The target is the BTB/POZ domain-containing protein KCTD9 from Paenibacillus.

Target sequence: MSKKKKTMAIEAPILPIELPVLEQTELQSHAFFEMGIIQDCVWDGQQARKVIFDKIIFKNVTFTETALNEVELTDVIFDKCDLSNADFSDAIIHRTVFKNCKMIGMNLTGATLRNMIWKDNLADYSNFRMSDMKQVSFQDNSMGKSDFSFAKLQKLELFQCQIDQAQFSNTKLAGLDLSTCEFNGIAVAPEDLKDCVISREQAYVFVALFGLILKE

Starting nanobody, numbered sequentially along the chain: EVQLVESGGGLVQAGGSLRLFCAASGFSSEYSFTAWLRQAPGKRREWVADILLIEDTYYADSVKDRFTISRDNAKNTVSLQMNSLKPEDTAIYFCARSDYHDFRTLGGDLSLYAYWGQGTQVTVSS

Folding the sequences together gives this model.
């Protein structure tokens, strides 16, 4: 048996075997995309509200500075995409994977997130403020200065992520295991740390919350 | 319909090699979770290796460094290269797919595998 830790079960995207490559030009509000591969295209700087993607694979697509407010994603994969500064605020996202993506400054404020895996992404400054997460795993990401303030977290995993200076203000961390993550500081209130798991090497980060002075 | 069909099993002497194939139809193996499991005579079915969404691979300790799982997206197949075979590797080998996925492995929890092939026999003689 491998000595790797078993994580929570996360429902995978449900995708049919034959997905045609779709030809795309521009996004329009209320558009509905289903059952296809969108690849090697540039959707930078666009604005569209309430777009629906159902059973879509994005390969090497850029969304830099693109606003997709209230986007709905069901059974979606982002593979090697650039979502830097994209605005997905108030999104509803189910069974979706972001892997090998650049997501610096991506906005997911107010999003509802269910059955998601975020793996191997560059996601510093990403914004999950006021999001509602259930069965979500972040694995091997760079997420420095990311914002999880006012979030509702249920069955969240952070595994081997860099989260230095991440914000967790007003977010309960009960049951969250930070012991595999790297950080020299995070923003969190002491009352939100109950039952949060840390390593011995991380304990110094939390000492200052109690007014103690750590002498090297 | 989703189908998984194993092939490549057979009889081999200890120290030898075999390559198993799992042909998928009804889903894309590139964007799905696929595992190999095996059941030796008188034993419970056990996890051997998996290949996760896109490229991540994991192995049971008993086969690590001897077995290699890989994917051929053009043929929509997953394969298991088995080297340095031992009599203890004798088993029926199954490929399976899960509707659940955890980028580090599902391991031996059989309830998480939704689809199974019929299995292929591997016999390693001493």
């Amino acid at each position: 048996m491998s000595k790797k830790k078993k994580t929570m079960a996360i429902e995978a995207p449900i995708l049919p075997i034959e997905l045609p490559v779709l030809e795309q030009t521009e996004l329009q509000s209320h558009a509905f995309f289903e059952m296809g591969i969108i690849q090697d295209c540039v959707w930078d700087g666009q604005q569209a509200r309430k777009v629906i993607f159902d059973k879509i694979i994005f390969k090497n697509v850029t969304f830099t500075e693109t606003a997709l407010n209230e986007v709905e994603l069901t059974d979606v994969i982002f593979d090697k995409c650039d979502l830097s500064n994209a605005d997905f605020s108030d999104a509803i996202i189910h069974r979706t994977v972001f892997k090998n993506c650049k997501m610096i400054g991506m906005n997911l404020t107010g999003a509802t997130l269910r059955n998601m895996i975020w793996k191997d992404n560059l996601a510093d400054y990403s914004n999950f403020r006021m999001s509602d997460m259930k069965q979500v795993s972040f694995q091997d990401n760079s997420m420095g200065k990311s914002d999880f303030s006012f979030a509702k977290l249920q069955k969240l995993e952070l595994f081997q992520c860099q989260i230095d200076q991440a914000q967790f203000s007003n977010t309960k961390l009960a049951g969250l295991d930070l012991s595999t993550c790297e950080f020299n500081g995070i923003a969190v209130a002491p009352e939100d740390l109950k039952d949060c798991v840390i390593s011995r090497e991380q304990a110094y980060v939390f000492v200052a919350l109690f007014g103690l002075i750590l002498k090297e | 319909e989703v189908q998984l069909v194993e092939s490549g099993g057979g009889l081999v002497q200890a120290g030898g090699s075999l390559r198993l194939f799992c042909a998928a139809s009804g889903f894309s193996s590139e964007y799905s979770f696929t595992a190999w499991l095996r059941q030796a005579p008188g034993k419970r079915r056990e996890w051997v290796a998996d290949i996760l969404l896109i490229e991540d691979t994991y192995y049971a300790d008993s086969v690590k460094d001897r077995f290699t799982i890989s994917r051929d997206n053009a043929k929509n197949t997953v394969s298991l290269q088995m080297n340095s075979l031992k009599p203890e590797d004798t088993a029926i080998y199954f490929c399976a797919r899960s509707d659940y996925h955890d980028f580090r492995t599902l391991g031996g929890d059989l309830s998480l595998y939704a689809y199974w092939g019929q299995g292929t026999q591997v016999t390693v003689s001493s």

All structures and effects on binding described here are computed predictions, not measurements.

The first variant combines E30Q and Y31G in the binder's CDR1. Glu30 forms a salt bridge with target Lys59, while Tyr31 hydrogen-bonds to that lysine and lies against it and target Ile57 and Ile77. The variant is predicted to bind worse and is set aside. It cannot be placed reliably on the target, probably because a charge pair and an aromatic contact are removed together.

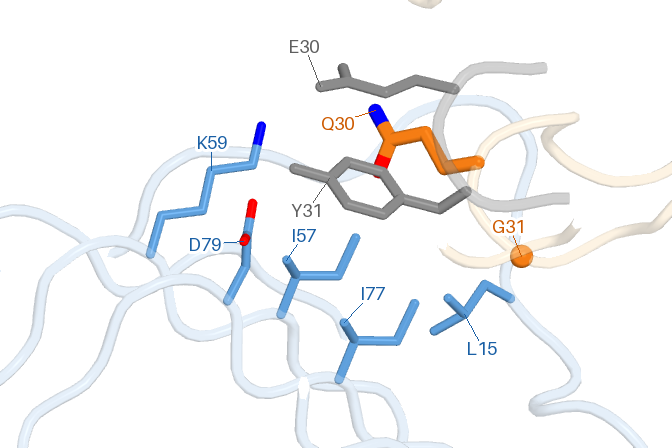
Y31G and E30Q near target Ile57, Lys59 and Ile77, with old side chains in gray, new ones in orange and target residues in blue. Only one of the repeated predictions is pictured each time, with dashes for its possible hydrogen bonds; the text counts only contacts that most of the models share.

D56Y and D102Y replace two binder aspartates: Asp56 in CDR2 forms salt bridges with target Lys99 and Lys119, and Asp102 in CDR3 touches target Thr7. The pair is predicted to destabilize the complex and is dropped. No dependable binding mode emerges. Losing the negative charge between the lysines is a plausible cause, though neither substitution is tested alone.

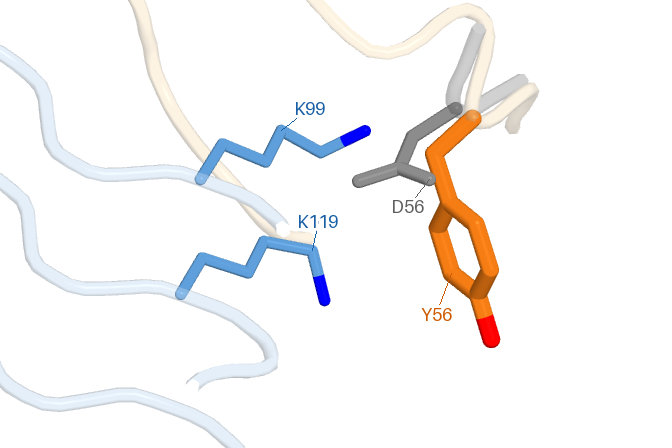
D56Y laid onto the parent's pose, beside target Lys99 and Lys119.

In the S28W and E55K variant, the residues replaced are CDR1 Ser28, which rests against target Ile17, and CDR2 Glu55, which grazes target Lys99. Predicted binding is worse, so the parent sequence stays. The variant's placement is uncertain; tryptophan may be too bulky here, or the added lysine may be repelled by target Lys99.

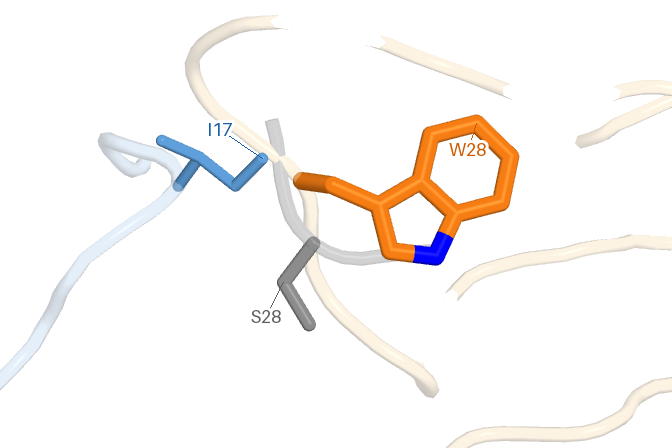
S28W laid onto the parent's pose, beside target Ile17.

H101F and R104D both fall in CDR3. His101 makes a backbone hydrogen bond with target Ile10 and contacts target Ala12 and Ile117, while Arg104 pairs with target Glu157 and leans on target Phe159. This variant is predicted to bind about as well as the parent sequence and is not kept. The binder shifts, bringing Phe101 against target Leu15 and Asp104 into a salt bridge with target Lys6. The new contacts may roughly compensate for those given up.

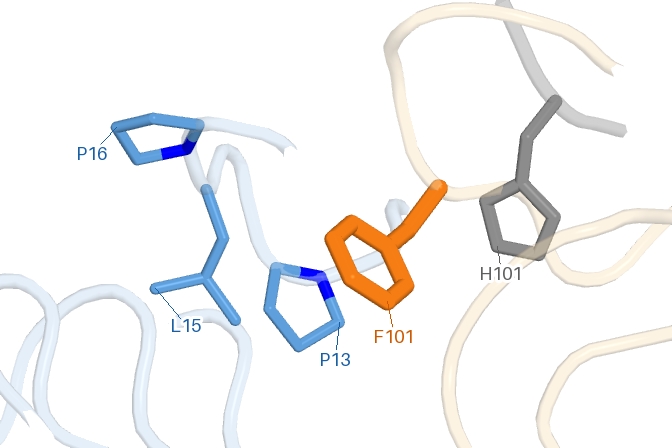
H101F with the parent binder laid onto the new pose, near target Pro13, Leu15 and Pro16.

E30D shortens the binder side chain that pairs with target Lys59, and I54L reshapes a CDR2 residue lying against target Asp79 and Lys99. Together they are predicted to destabilize the complex, and neither is retained. The binder has no well-defined position. Since charge and hydrophobicity are preserved, reach or shape probably matters at one or both sites.

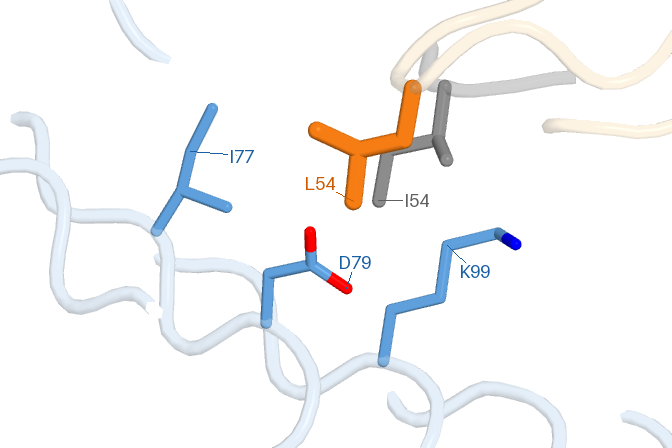
I54L beside target Ile77, Asp79 and Lys99.

Y100V replaces a CDR3 tyrosine that lies along target Ala9, Ile10 and Glu11. Predicted binding is essentially unchanged, and the parent sequence keeps Tyr100. Valine reaches only Ala9 of that stretch; binder Tyr31 also loses its hydrogen bond to target Lys59, and binder His101 its contact with target Ile117. The ring at position 100 seems to contribute less than its contacts suggest.

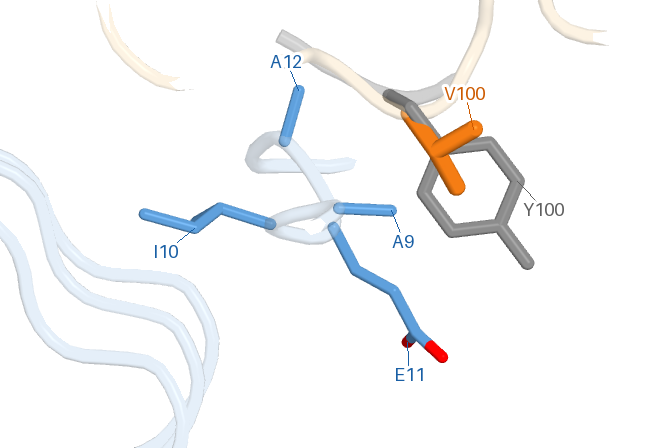
Y100V alongside target Ala9 to Ala12.

G26V adds a side chain where CDR1 Gly26 just brushes target Ile17, and I54Q puts an amide where binder Ile54 meets target Asp79 and Lys99. The result is predicted to bind worse and is discarded. No reliable arrangement is found. Both variants that replace Ile54 fare poorly, hinting that its branched shape suits the site, but each has a second substitution, and here the loss of glycine's flexibility could also matter.

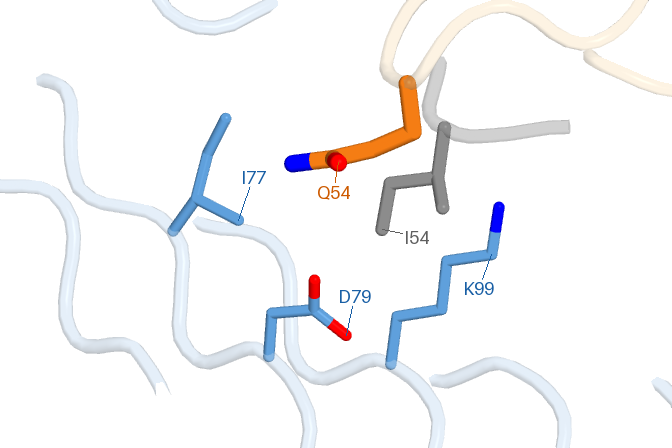
I54Q beside target Ile77, Asp79 and Lys99.

F33R in CDR1 and Y59F in CDR2 alter residues with no consistent target contact. The combination is predicted to stabilize the complex and becomes the parent sequence. Neither new residue steadily touches the target, but binder Phe103 gains contacts with target Gln139 and Phe159, and binder Arg104 now also packs against target Glu157. The effect is presumably indirect, perhaps through the way CDR3 is held.

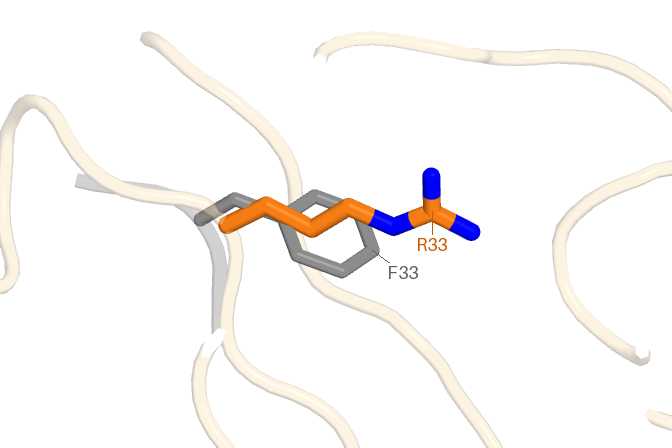
F33R, with no target residue close enough to be drawn.

Y100L and F103D replace two CDR3 rings: Tyr100 runs along target Ala9 to Glu11, and Phe103 sits against target Gln139 and Phe159. Binding is predicted to worsen, leaving the parent sequence as it is. The modelled complex is too uncertain to assign contacts. Because position 100 tolerates valine, suspicion falls more on exchanging Phe103 for a small charged group, although leucine's part is not tested separately.

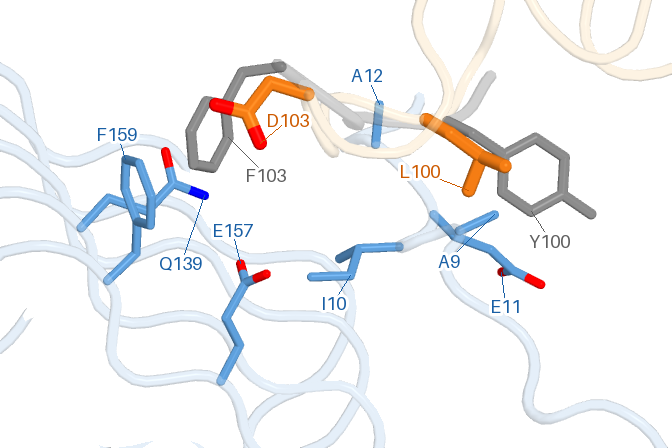
F103D and Y100L laid onto the parent's pose, near target Ala9 to Ala12, Gln139, Glu157 and Phe159.

H101F on its own replaces the binder histidine that touches target Ala12 and Ile117 and bonds to the backbone of target Ile10. This variant is predicted to bind far better and is carried forward. Phe101 keeps all of those interactions. Binder Leu53 and Phe103 gain contact with target Ile117, and Leu53 with target Lys99, while some packing against target Lys59 and Phe159 is lost. A nonpolar ring probably suits the alanine and isoleucine better than a polar imidazole does. The earlier neutral result with H101F may reflect the accompanying R104D or the different parent sequence.

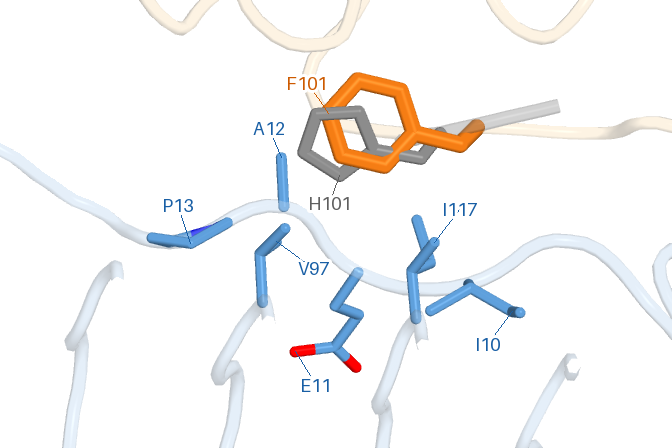
H101F among target Ile10 to Pro13, Val97 and Ile117.

S28T and F103L alter binder Ser28, next to target Ile17, and binder Phe103, now against target Ile117 and Gln139. These substitutions are predicted to destabilize the complex and are not adopted. Thr28 hydrogen-bonds to the backbone of target Pro16 and Ile17, but Leu103 touches only Gln139, and binder Leu112 leaves target Ala9. The lost hydrophobic packing may outweigh the added hydrogen bonding.

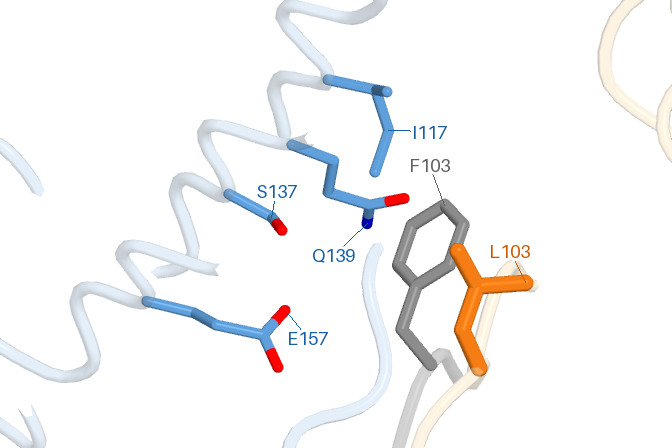
F103L near target Ile117, Ser137, Gln139 and Glu157.

L53E introduces a carboxylate where CDR2 Leu53 contacts target Val97, Lys99, Ile117 and Lys119. The variant is predicted to bind far worse, so leucine stays. No trustworthy docking arrangement remains. Despite the nearby lysines, this site probably needs a nonpolar group, since burying a charge against valine and isoleucine is costly.

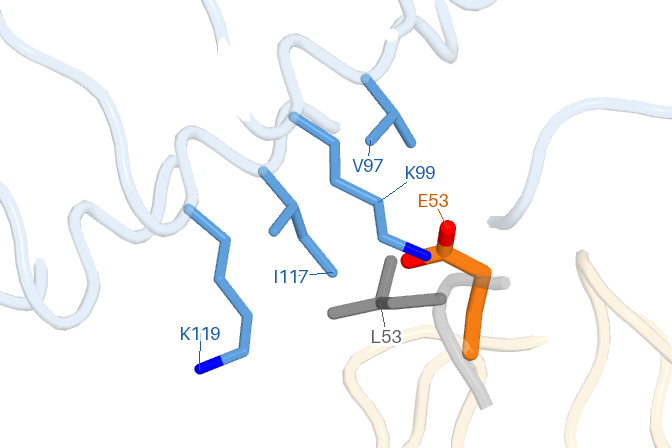
L53E beside target Val97, Lys99, Ile117 and Lys119.

D102E and R104S come together in CDR3, where Asp102 lightly touches target Met8 and Ala9, and Arg104 contacts Met8 and forms a salt bridge with target Glu157. Predicted binding is better, and both enter the parent sequence. Glu102 remains at the fringe, Ser104 hydrogen-bonds to Glu157, and binder Phe103 gains contact with target Lys119. A compact serine may let the loop settle while keeping a polar link, though the two contributions are not separated.

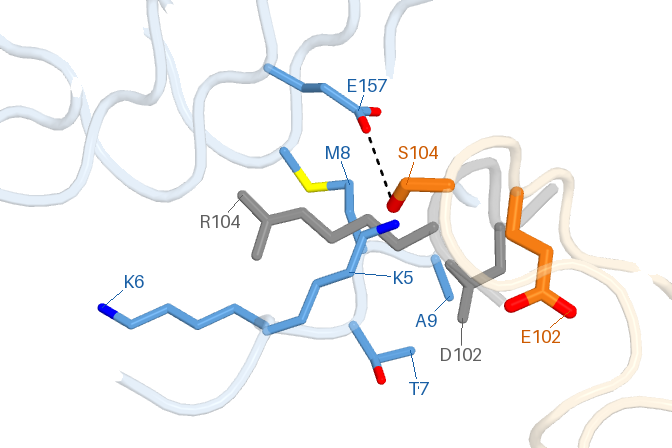
R104S and D102E near target Lys5 to Ala9 and Glu157.

R33F restores the starting residue in place of binder Arg33, which has no persistent contact with the target. It is predicted to destabilize the complex greatly, and arginine is retained. The binder can no longer be placed with confidence. With binder Phe59 still present, this isolates Arg33 as important in this sequence. Target contacts do not explain why; support for the binding loops is one possibility.

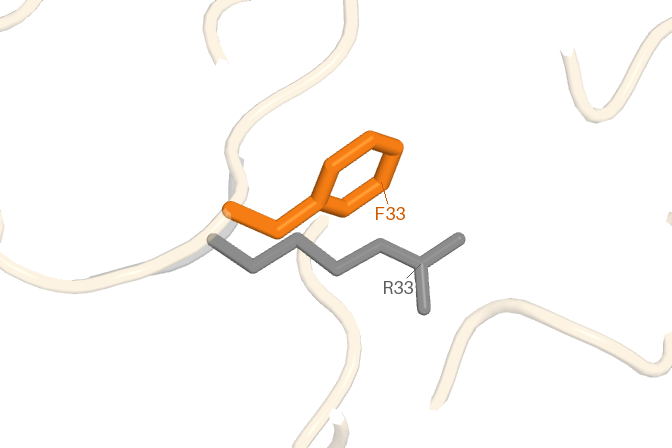
R33F, with no target residue near enough to be shown.

E102D and L106D change CDR3 Glu102, which skims target Thr7 to Ala9, and Leu106, which has no regular target partner. Predicted binding stays about the same, and the parent sequence stands. Asp102 hydrogen-bonds to target Thr7 and touches Ala9, while Asp106 only grazes target Lys4 and Lys6. Binder Phe103 and Ser104 also gain hydrogen bonds to Thr7, but Ser104 releases target Glu157, and binder Leu53 and Leu112 lose some packing. These gains and losses appear to cancel.

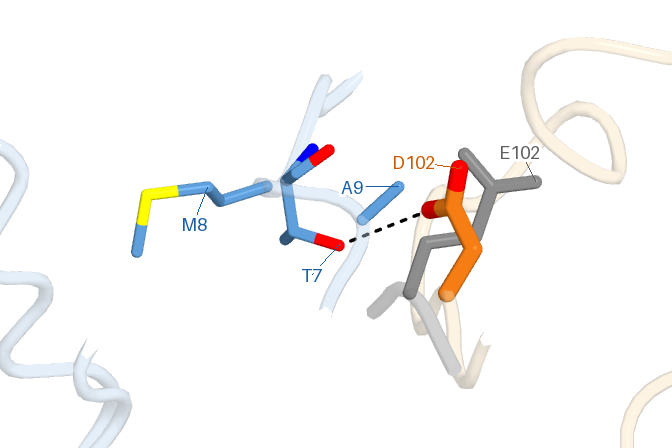
E102D beside target Thr7, Met8 and Ala9.

The best design overall carries F33R, Y59F, H101F, D102E and R104S. It is predicted to bind far better than the starting nanobody, with a confidently modelled interface.

Final sequence: EVQLVESGGGLVQAGGSLRLFCAASGFSSEYSRTAWLRQAPGKRREWVADILLIEDTYFADSVKDRFTISRDNAKNTVSLQMNSLKPEDTAIYFCARSDYFEFSTLGGDLSLYAYWGQGTQVTVSS

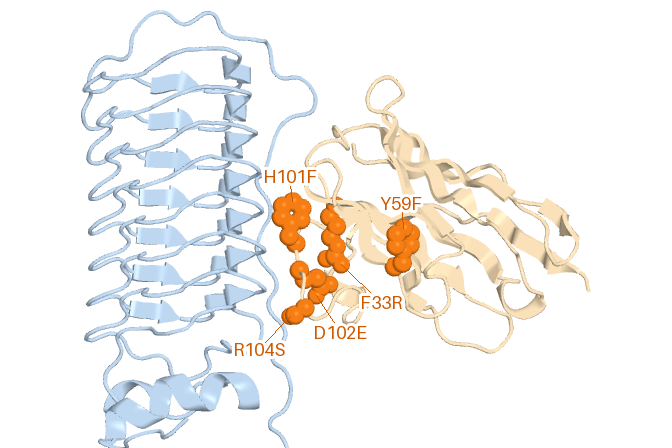
The whole final complex, with the target in pale blue, the binder in pale orange and side chains that differ from the start as orange spheres.

Against this target, the predictions favor a hydrophobic center in which binder Leu53, Phe101 and Phe103 gather around target Ile117. Single substitutions support leucine over glutamate at 53 and phenylalanine over histidine at 101; the case for a ring at 103 and isoleucine at 54 rests on paired substitutions. Binder Asp99 and Phe101 also hold the target's N-terminal stretch through backbone hydrogen bonds to Ala12 and Ile10.

Around that center, the favored design sets acidic residues against the target's lysines, with binder Glu30 facing Lys59 and binder Asp56 facing Lys99 and Lys119, and lays binder Tyr31 across target Ile57 and Ile77. It keeps Arg33, although that residue makes no steady target contact. A small hydrogen-bonding side chain at binder position 104 suffices to reach target Glu157, and there appears to be latitude at 100, 102 and 106. The predictions argue against a carboxylate at 53 or phenylalanine at 33 and, less directly, against removing the rings at 31 and 103, replacing Ile54 or altering the acidic residues at 30 and 56.